# A helical minibinder against an LTD domain-containing protein

The target is an LTD domain-containing protein from Syntrophomonadaceae, and the sequence used here may represent one domain of it.

Target sequence: MSRKIVIKAISNSPGGKDPNFRLTDEWVCIKNEGTTTENMANWILLNRKPDNKHYYHFHFPARVGNRPMELKPGQSVYVITGHGEDAFVPGDESGPGQFFFYRNFDHFIWNEPGDKALLYSYNHPTVDKESFELVSSKVITE

The site is a surface of beta strands bordered by loops and a short helical stretch. The binder was a helical protein of 92 residues.

Starting binder sequence: MKRRKEILRRIEKLIEGFSPEQKEEGESLIALFFFLIDEFPGSEFPEILDFLEYMLSYFERLLPDEDYDFIYEEFYNIYNAAYREAYRRARR

Modelled complex:
């Protein structure tokens, strides 16, 4: 059995140059490439800007509607910069089920080369930094 | 750290009425706050203040005013003390 939750891809417009690239086109895709279902309740996705001037966070909810935040093998999560309503879309012949979370920002956050995405699990019920373990990271190169 | 432990014990009592899911969520936000103030340099503390306000709004929605006021006061005190300590270390 293996645990492997990874930041699979980041969709972005380098330097914000594409005028047709919408806030809902910017996202981070996280995928369960392992063999065990992972409960991602209270996990954290951090964005660190390249000069450490700024960061953004996303705190994973325990549920989407009545569905627990449990990511099964092969399933994906999209954390989308723009506006929308959080949802789970069941799998079909095109692929496994998918979670969609909307940050509801009015600006891009993955738009600078060197931006770093950091995914932390919340695994231990202590109330300090020891509760978080870095699971995956990805740097935007363009 | 003795002060942080004392505050956490008090908070544990204030959130006893939360559902298990709410309690875990609240504790994870506090854990993230401590992670940020412990791991980030003083220059990032204005951004940590934005997170602090996000965390405080969570408790404001779930607690009576007087219980929320305690959390508000204590976490602003923790934030301010950590900010001054980060700057003090940078100056030597």
């Amino acid at each position: 059995m293996s645990r492997k939750i990874v930041i699979k891809a980041i969709s972005n417009s380098p330097g914000g140059k594409d005028p047709n690239f919408r806030l809902t086109d910017e996202w981070v895709c996280i995928k369960n490439e392992g063999t065990t279902t992972e409960n991602m309740a209270n996990w954290i996705l951090l964005n660190r800007k390249p000069d450490n001037k700024h960061y953004y966070h996303f705190h994973f909810p325990a549920r989407v509607g009545n569905r627990p935040m449990e990511l099964k093998p092969g399933q994906s999560v999209y954390v989308i910069t723009g506006h929308g309503e959080d949802a789970f879309v069941p799998g079909d012949e095109s692929g496994p089920g998918q979670f969609f979370f909307y940050r509801n920002f009015d600006h891009f956050i993955w738009n600078e080369p060197g931006d770093k995405a950091l995914l932390y699990s919340y695994n231990h019920p202590t109330v300090d930094k020891e509760s978080f373990e870095l699971v995956s990271s990805k740097v935007i190169t363009e | 750290m003795k002060r942080r432990k004392e505050i956490l014990r008090r908070i544990e009592k204030l959130i006893e009425g939360f559902s298990p899911e709410q309690k875990e969520e609240g504790e994870s936000l506090i854990a993230l706050f401590f992670f940020l103030i412990d791991e980030f340099p003083g220059s990032e503390f204005p951004e940590i203040l934005d997170f602090l306000e996000y965390m405080l709004s969570y408790f404001e929605r779930l607690l009576p005013d007087e219980d929320y006021d305690f959390i508000y006061e204590e976490f602003y005190n923790i934030y301010n003390a950590a900010y001054r300590e980060a700057y003090r270390r940078a100056r030597r």

The target's strands present N42, I44, L46, R48, Y55, H57, H59, Y120, Y122 and F132, with R63, V127, D128 and K129 nearby. The binder's second helix lay across this surface, joined by residues from the following loop and the first and third helices.

Each step changed the running best, which was initially the starting design, and was compared with it. All structures and effects came from computer predictions of the interface, and none was measured.

## The charged and aromatic borders

Step 1 changed E to L at position 25 and F to W at position 40, and predicted binding was weaker. Position 25, in helix 2, only grazed the target's N42 and H59 with either side chain. In the binder's loop, F40 had rested against the target's R48 and Y55, whereas W40 found no lasting contact. The larger ring may have fitted poorly, although the two changes were not tested separately.

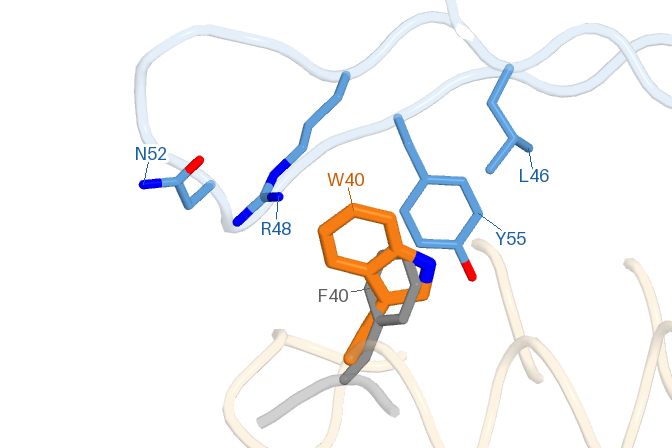
F to W at position 40 near the target's R48 and Y55, with the old side chain gray, the new one orange and target residues blue. These views use one predicted model apiece and draw its polar contacts as dashes; only those that persist from model to model count as bonds in the text.

Step 2 combined E to F at position 21 with E to K at position 27, giving a far poorer predicted binder. In helix 2, E21 had formed a salt bridge with the target's R63, and E27 had touched its V127. Phenylalanine cannot supply that charge pairing, but the variant could not be placed reliably on the target, so its contacts offered no explanation.

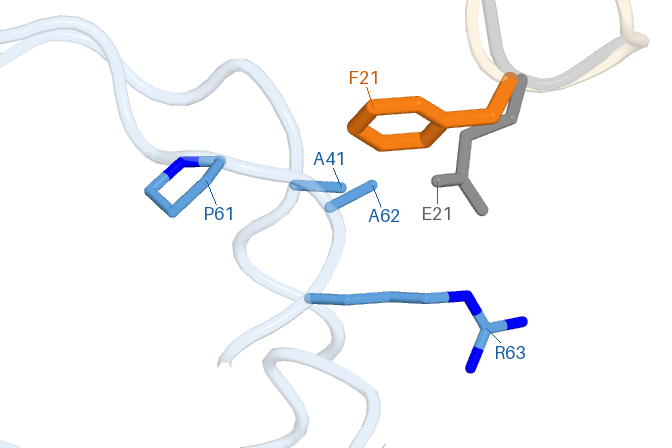
E to F at position 21, overlaid on the earlier design's pose beside the target's A62 and R63.

In step 3, E to K at position 27 was made alone, and predicted affinity decreased. The lysine met the target's P125 instead of V127, and the binder's I30 and A31 also lost V127. A new salt bridge from the binder's K5 to the target's D128 apparently did not compensate for this rearrangement.

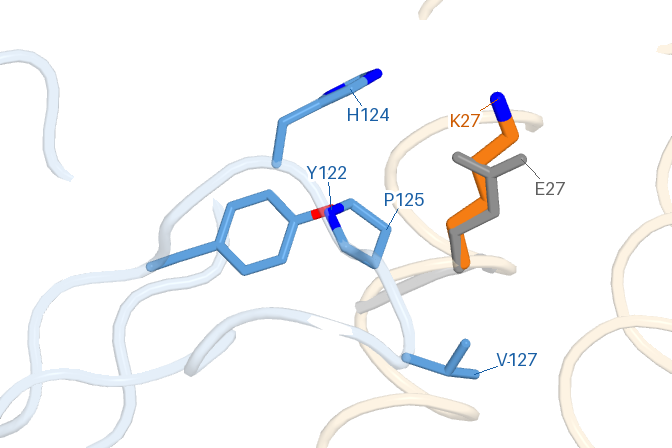
E to K at position 27, with the target's P125 and V127.

Step 4 changed E to I at position 47, in helix 3, and predicted affinity was lower. The isoleucine kept contact with the target's Y55 and added H54, but the binder's E27, I30 and A31 all came away from the target's V127. A local gain may thus have been paid for elsewhere along the interface.

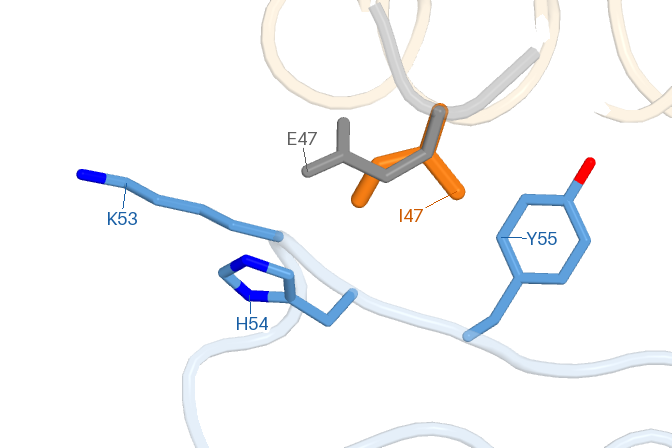
E to I at position 47, with the target's H54 and Y55.

With E to D at position 21, step 5 produced a poorer predicted binder. Aspartate preserved the salt bridge to the target's R63 but lost glutamate's close fit against A62 and R63. Since aspartate is one methylene group shorter, length seemed to matter here as well as charge.

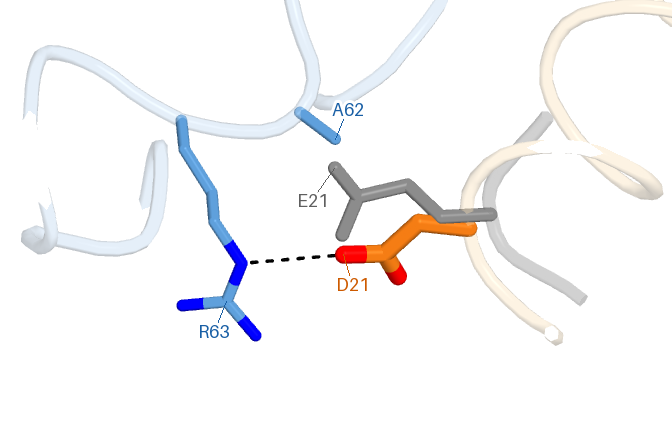
E to D at position 21, beside the target's A62 and R63.

## Helix 2 and the surface from Y120 to F132

Step 6 paired E to R at position 24 with A to D at position 31, and predicted binding was weaker. The binder's E24 had lain against the target's Y122, while R24 only brushed N42. A31 had nestled among the target's V127, D128 and F132; D31 instead touched S131 and hydrogen-bonded to Y122. A carboxylate may be unwelcome in that partly nonpolar spot, but either change could have been responsible.

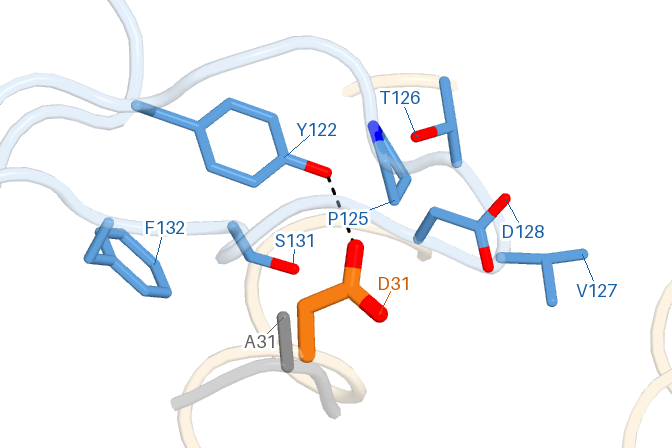
A to D at position 31, among the target's Y122, V127, D128, S131 and F132.

Step 7 changed F to L at position 34, and predicted affinity decreased. The phenylalanine had covered the target's D128, whereas leucine made only a glancing contact with V127. The binder's L8, in helix 1, also lost V127. The broad ring probably reached this target loop more effectively than the smaller side chain did.

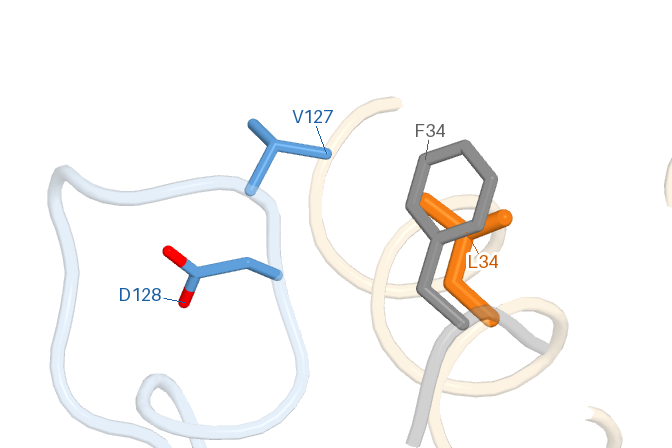
F to L at position 34, near the target's V127 and D128.

After E to F at position 24 in step 8, predicted affinity was far lower. Glutamate had contacted the target's Y122, and an aromatic ring might seem a natural partner for tyrosine. No dependable binding arrangement emerged, however, so the contacts left the cause unresolved.

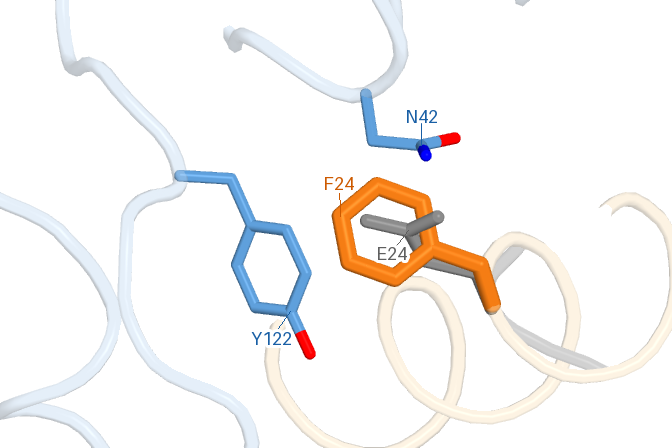
E to F at position 24, with the target's N42 and Y122.

Step 9 made L to F at position 32 and D to P at position 38, leaving predicted affinity about the same. The binder's F32 retained leucine's contacts with the target's I44 and F132 and added Y120. P38 lacked aspartate's faint contact with the target's K129, and the binder's E39 lost its salt bridge to that lysine. Proline often distorts a helix, so a gain and a loss may have cancelled. The starting design remained the running best.

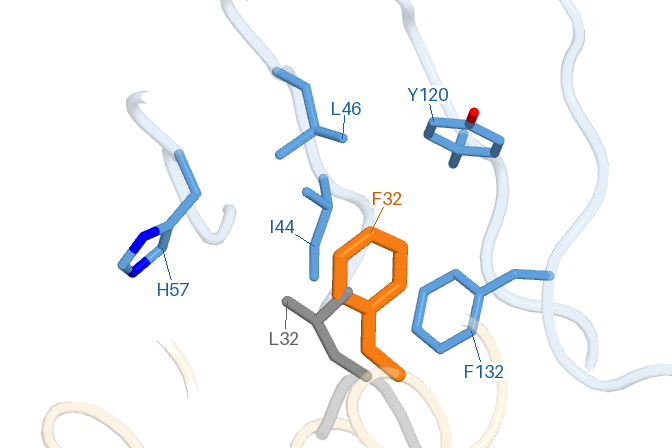
L to F at position 32, with the target's I44, Y120 and F132.

In step 10, A to Y at position 31 gave a poorer predicted binder. Tyrosine lay against the target's P125 and S131 instead of V127, D128 and F132, while the binder's L8, E27 and I30 all lost V127. The ring was probably too large for the space alanine had occupied.

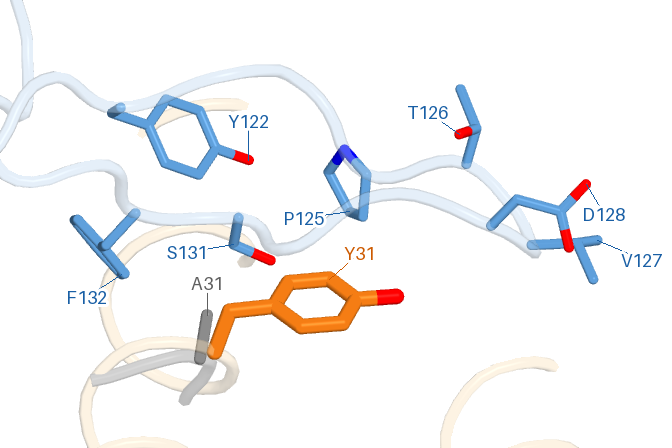
A to Y at position 31, among the target's P125, V127, S131 and F132.

Step 11 combined A to L at position 31 with F to L at position 40, and predicted binding was weaker. Like tyrosine, L31 met the target's P125 and S131, and the same binder neighbours lost V127. In the loop, L40 kept the target's Y55 but not R48. With both regions disturbed, the cost could not be assigned to either change.

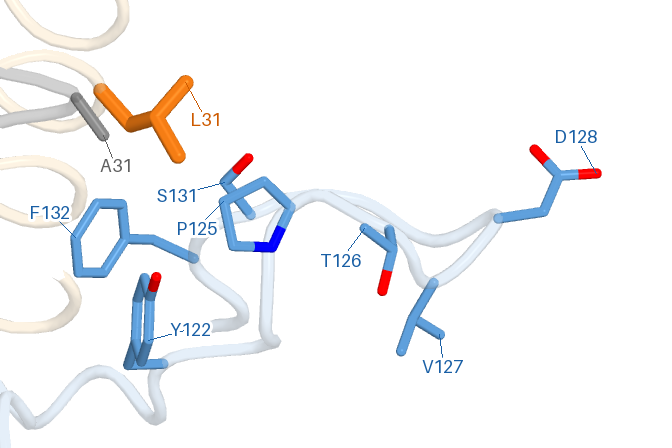
A to L at position 31, with the target's P125, V127, S131 and F132.

Step 12 changed A to S at position 31, and predicted affinity was lower. Serine kept alanine's contacts and added hydrogen bonds to the target's S131 and the backbone of D128, so the contacts alone did not explain the result. Burying a hydroxyl means stripping away its water, a cost that new hydrogen bonds do not always repay.

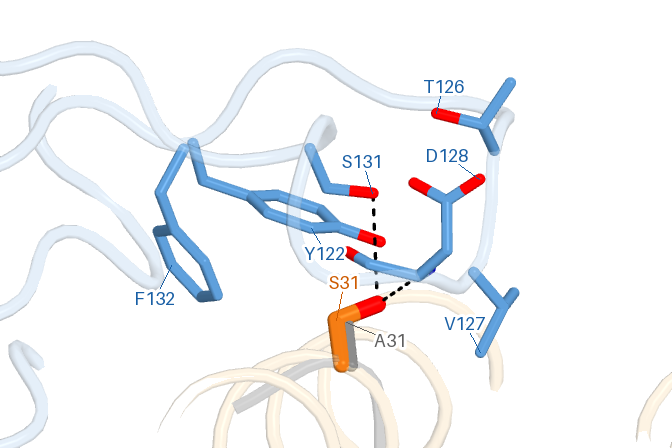
A to S at position 31, beside the target's D128, S131 and F132.

## The central strands and their flanks

In step 13, L to F at position 32 was made alone, and predicted affinity increased. Leucine had touched the target's I44 and F132, and phenylalanine extended this to L46 and Y120. The ring appeared to fill a hydrophobic patch on the strands more completely, which also suggested that proline had masked its benefit in step 9. This variant became the running best, and F32 was carried forward.

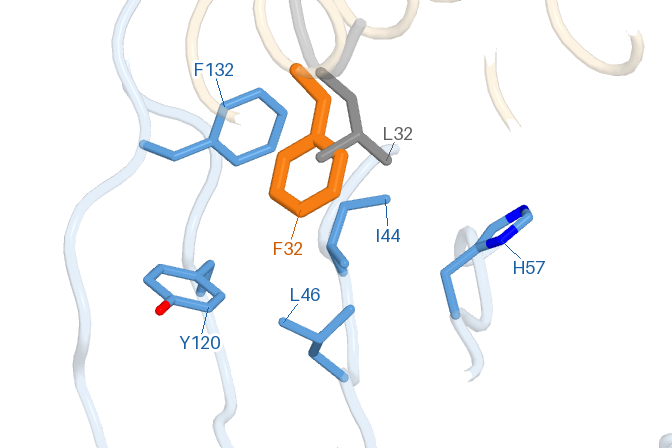
L to F at position 32, against the target's I44, L46, Y120 and F132.

Step 14 changed E to T at position 25, and predicted binding was essentially unchanged. Threonine hydrogen-bonded to the target's N42, where glutamate had only skimmed N42, H59 and A62. The binder's Y54 also gained a hydrogen bond to the target's H59. These additions brought no clear benefit, and the change was not kept.

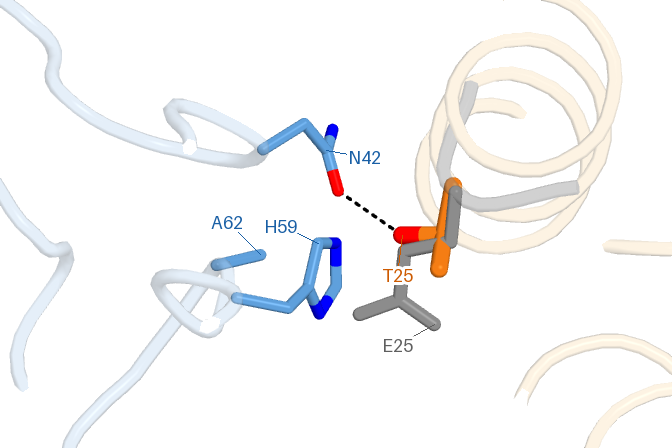
E to T at position 25, near the target's N42, H59 and A62.

With E to I at position 24 in step 15, predicted affinity again stayed level. In the running best, E24 hydrogen-bonded to the target's H124, whereas isoleucine lightly touched N42 and Y122. That hydrogen bond therefore seemed dispensable, and the result of step 8 probably reflected more than the loss of an acid. Glutamate was retained.

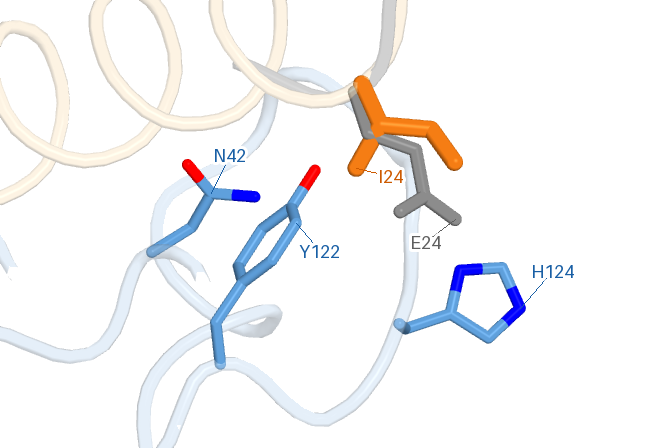
E to I at position 24, with the target's N42, Y122 and H124.

Step 16 made E to W at position 27 and I to N at position 30, and predicted binding was much weaker. In the running best, E27 only just reached the target's Y122, and I30 had no persistent target contact. The variant's placement was too uncertain for its contacts to explain the loss. Asparagine is a poor helix former and may have unsettled helix 2, but the bulky tryptophan could equally have mattered.

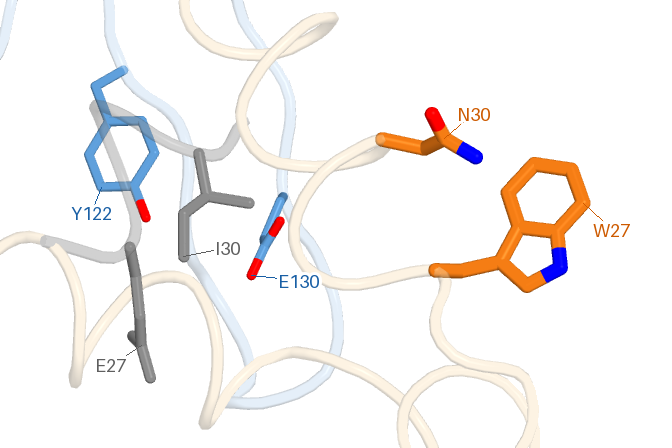
E to W at position 27 and I to N at position 30, overlaid on the earlier design's pose near the target's Y122 and E130.

Step 17 paired A to L at position 31 with E to D at position 44, and predicted affinity was about the same. L31 exchanged alanine's contact with the target's F132 for P125 and S131. In helix 3, D44 kept the salt bridge to the target's R48 and traded N52 and K53 for a hydrogen bond to Y55. Leucine was thus tolerated in this setting, perhaps because A31 had no V127 contact to lose, or because D44 compensated. Neither change was kept.

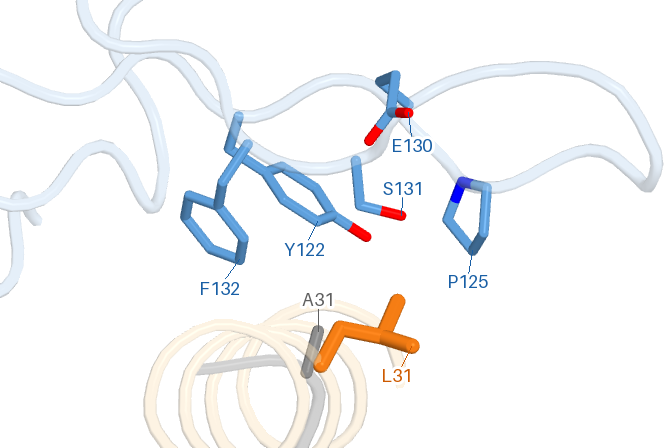
A to L at position 31, with the target's P125, S131 and F132.

Step 18 combined S to A at position 28 with F to L at position 35, and predicted binding was much stronger. A28 gave up serine's hydrogen bonds to the target's N42 and H59 but stayed against N42 and Y122. L35 kept the target's Y120 and added K129 and F132, while the binder's E25 and Y54 engaged the target's H59. Alanine favors helices and is cheaper to bury than serine, and leucine may have fitted better beside the binder's F32. Their separate contributions were unknown, and both were carried into the new running best.

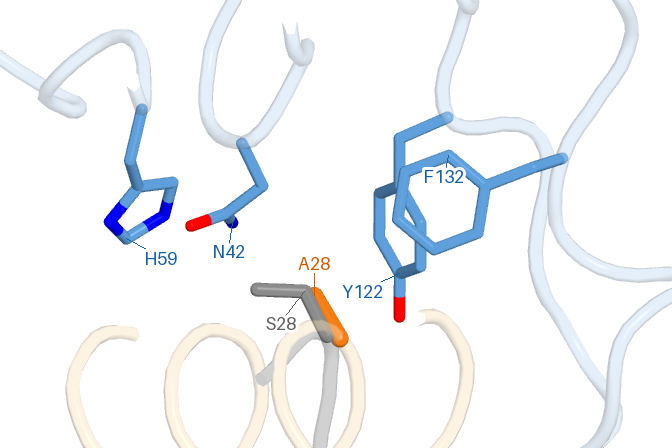
S to A at position 28, among the target's N42, H59, Y122 and F132.

Step 19 changed F to E at position 40 and Y to E at position 54, giving a far poorer predicted binder. F40 had lain against the target's L46 and R48; E40 formed a salt bridge with R48, while the binder's E44 lost its own. In helix 3, Y54 had covered the target's H57 and H59, but E54 only hydrogen-bonded to H57. The new polar links apparently could not replace the aromatic surfaces, though neither change was isolated.

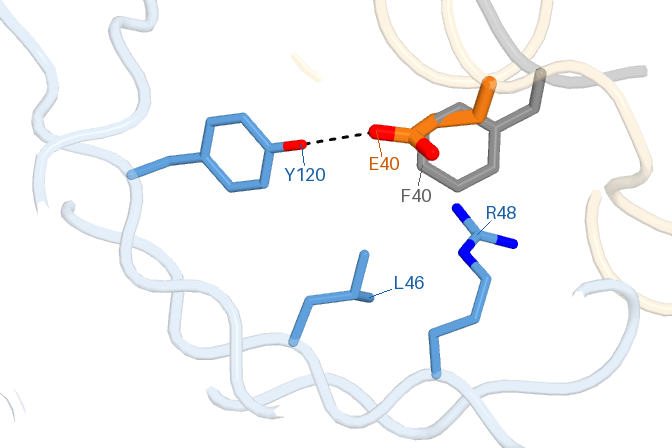
F to E at position 40, near the target's L46 and R48.

## What the target wants from a binder

The best design overall came from step 18. It differed from the start by A28, F32 and L35, and its predicted affinity was far higher, with a confidently modelled interface.

Final binder sequence: MKRRKEILRRIEKLIEGFSPEQKEEGEALIAFFFLLIDEFPGSEFPEILDFLEYMLSYFERLLPDEDYDFIYEEFYNIYNAAYREAYRRARR

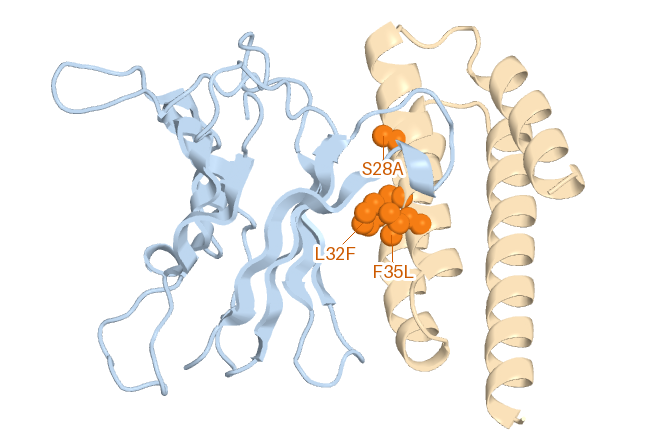
The final complex, with the target pale blue, the binder pale orange and side chains that differ from the start shown as orange spheres.

The predictions favor a helix with a nonpolar face matched to the target's strands. Binder position 32 suits phenylalanine, spanning the target's I44, L46, Y120 and F132. Alanine at position 28 and leucine at position 35 are favored as a pair. Alanine remains the safest choice at position 31, beside the target's V127, D128 and F132, although leucine was tolerated in one combination.

Around this core, the predictions favor the binder's F34 against the target's D128 and E21 reaching R63. They also support keeping the binder's F40 near the target's L46 and R48, and Y54 over H57 and H59, though that evidence comes from paired changes. The binder's E39 and E44 supply salt bridges to the target's K129 and R48.

The predictions argue against phenylalanine at binder position 24, lysine at 27, serine or tyrosine at 31, isoleucine at 47, and acids at both 40 and 54. Several poorer predicted binders lost contact with the target's V127, so that loop deserves attention even after a distant change. An extra hydrogen bond or salt bridge should not be assumed to help, because close nonpolar fit was generally the better guide to predicted affinity.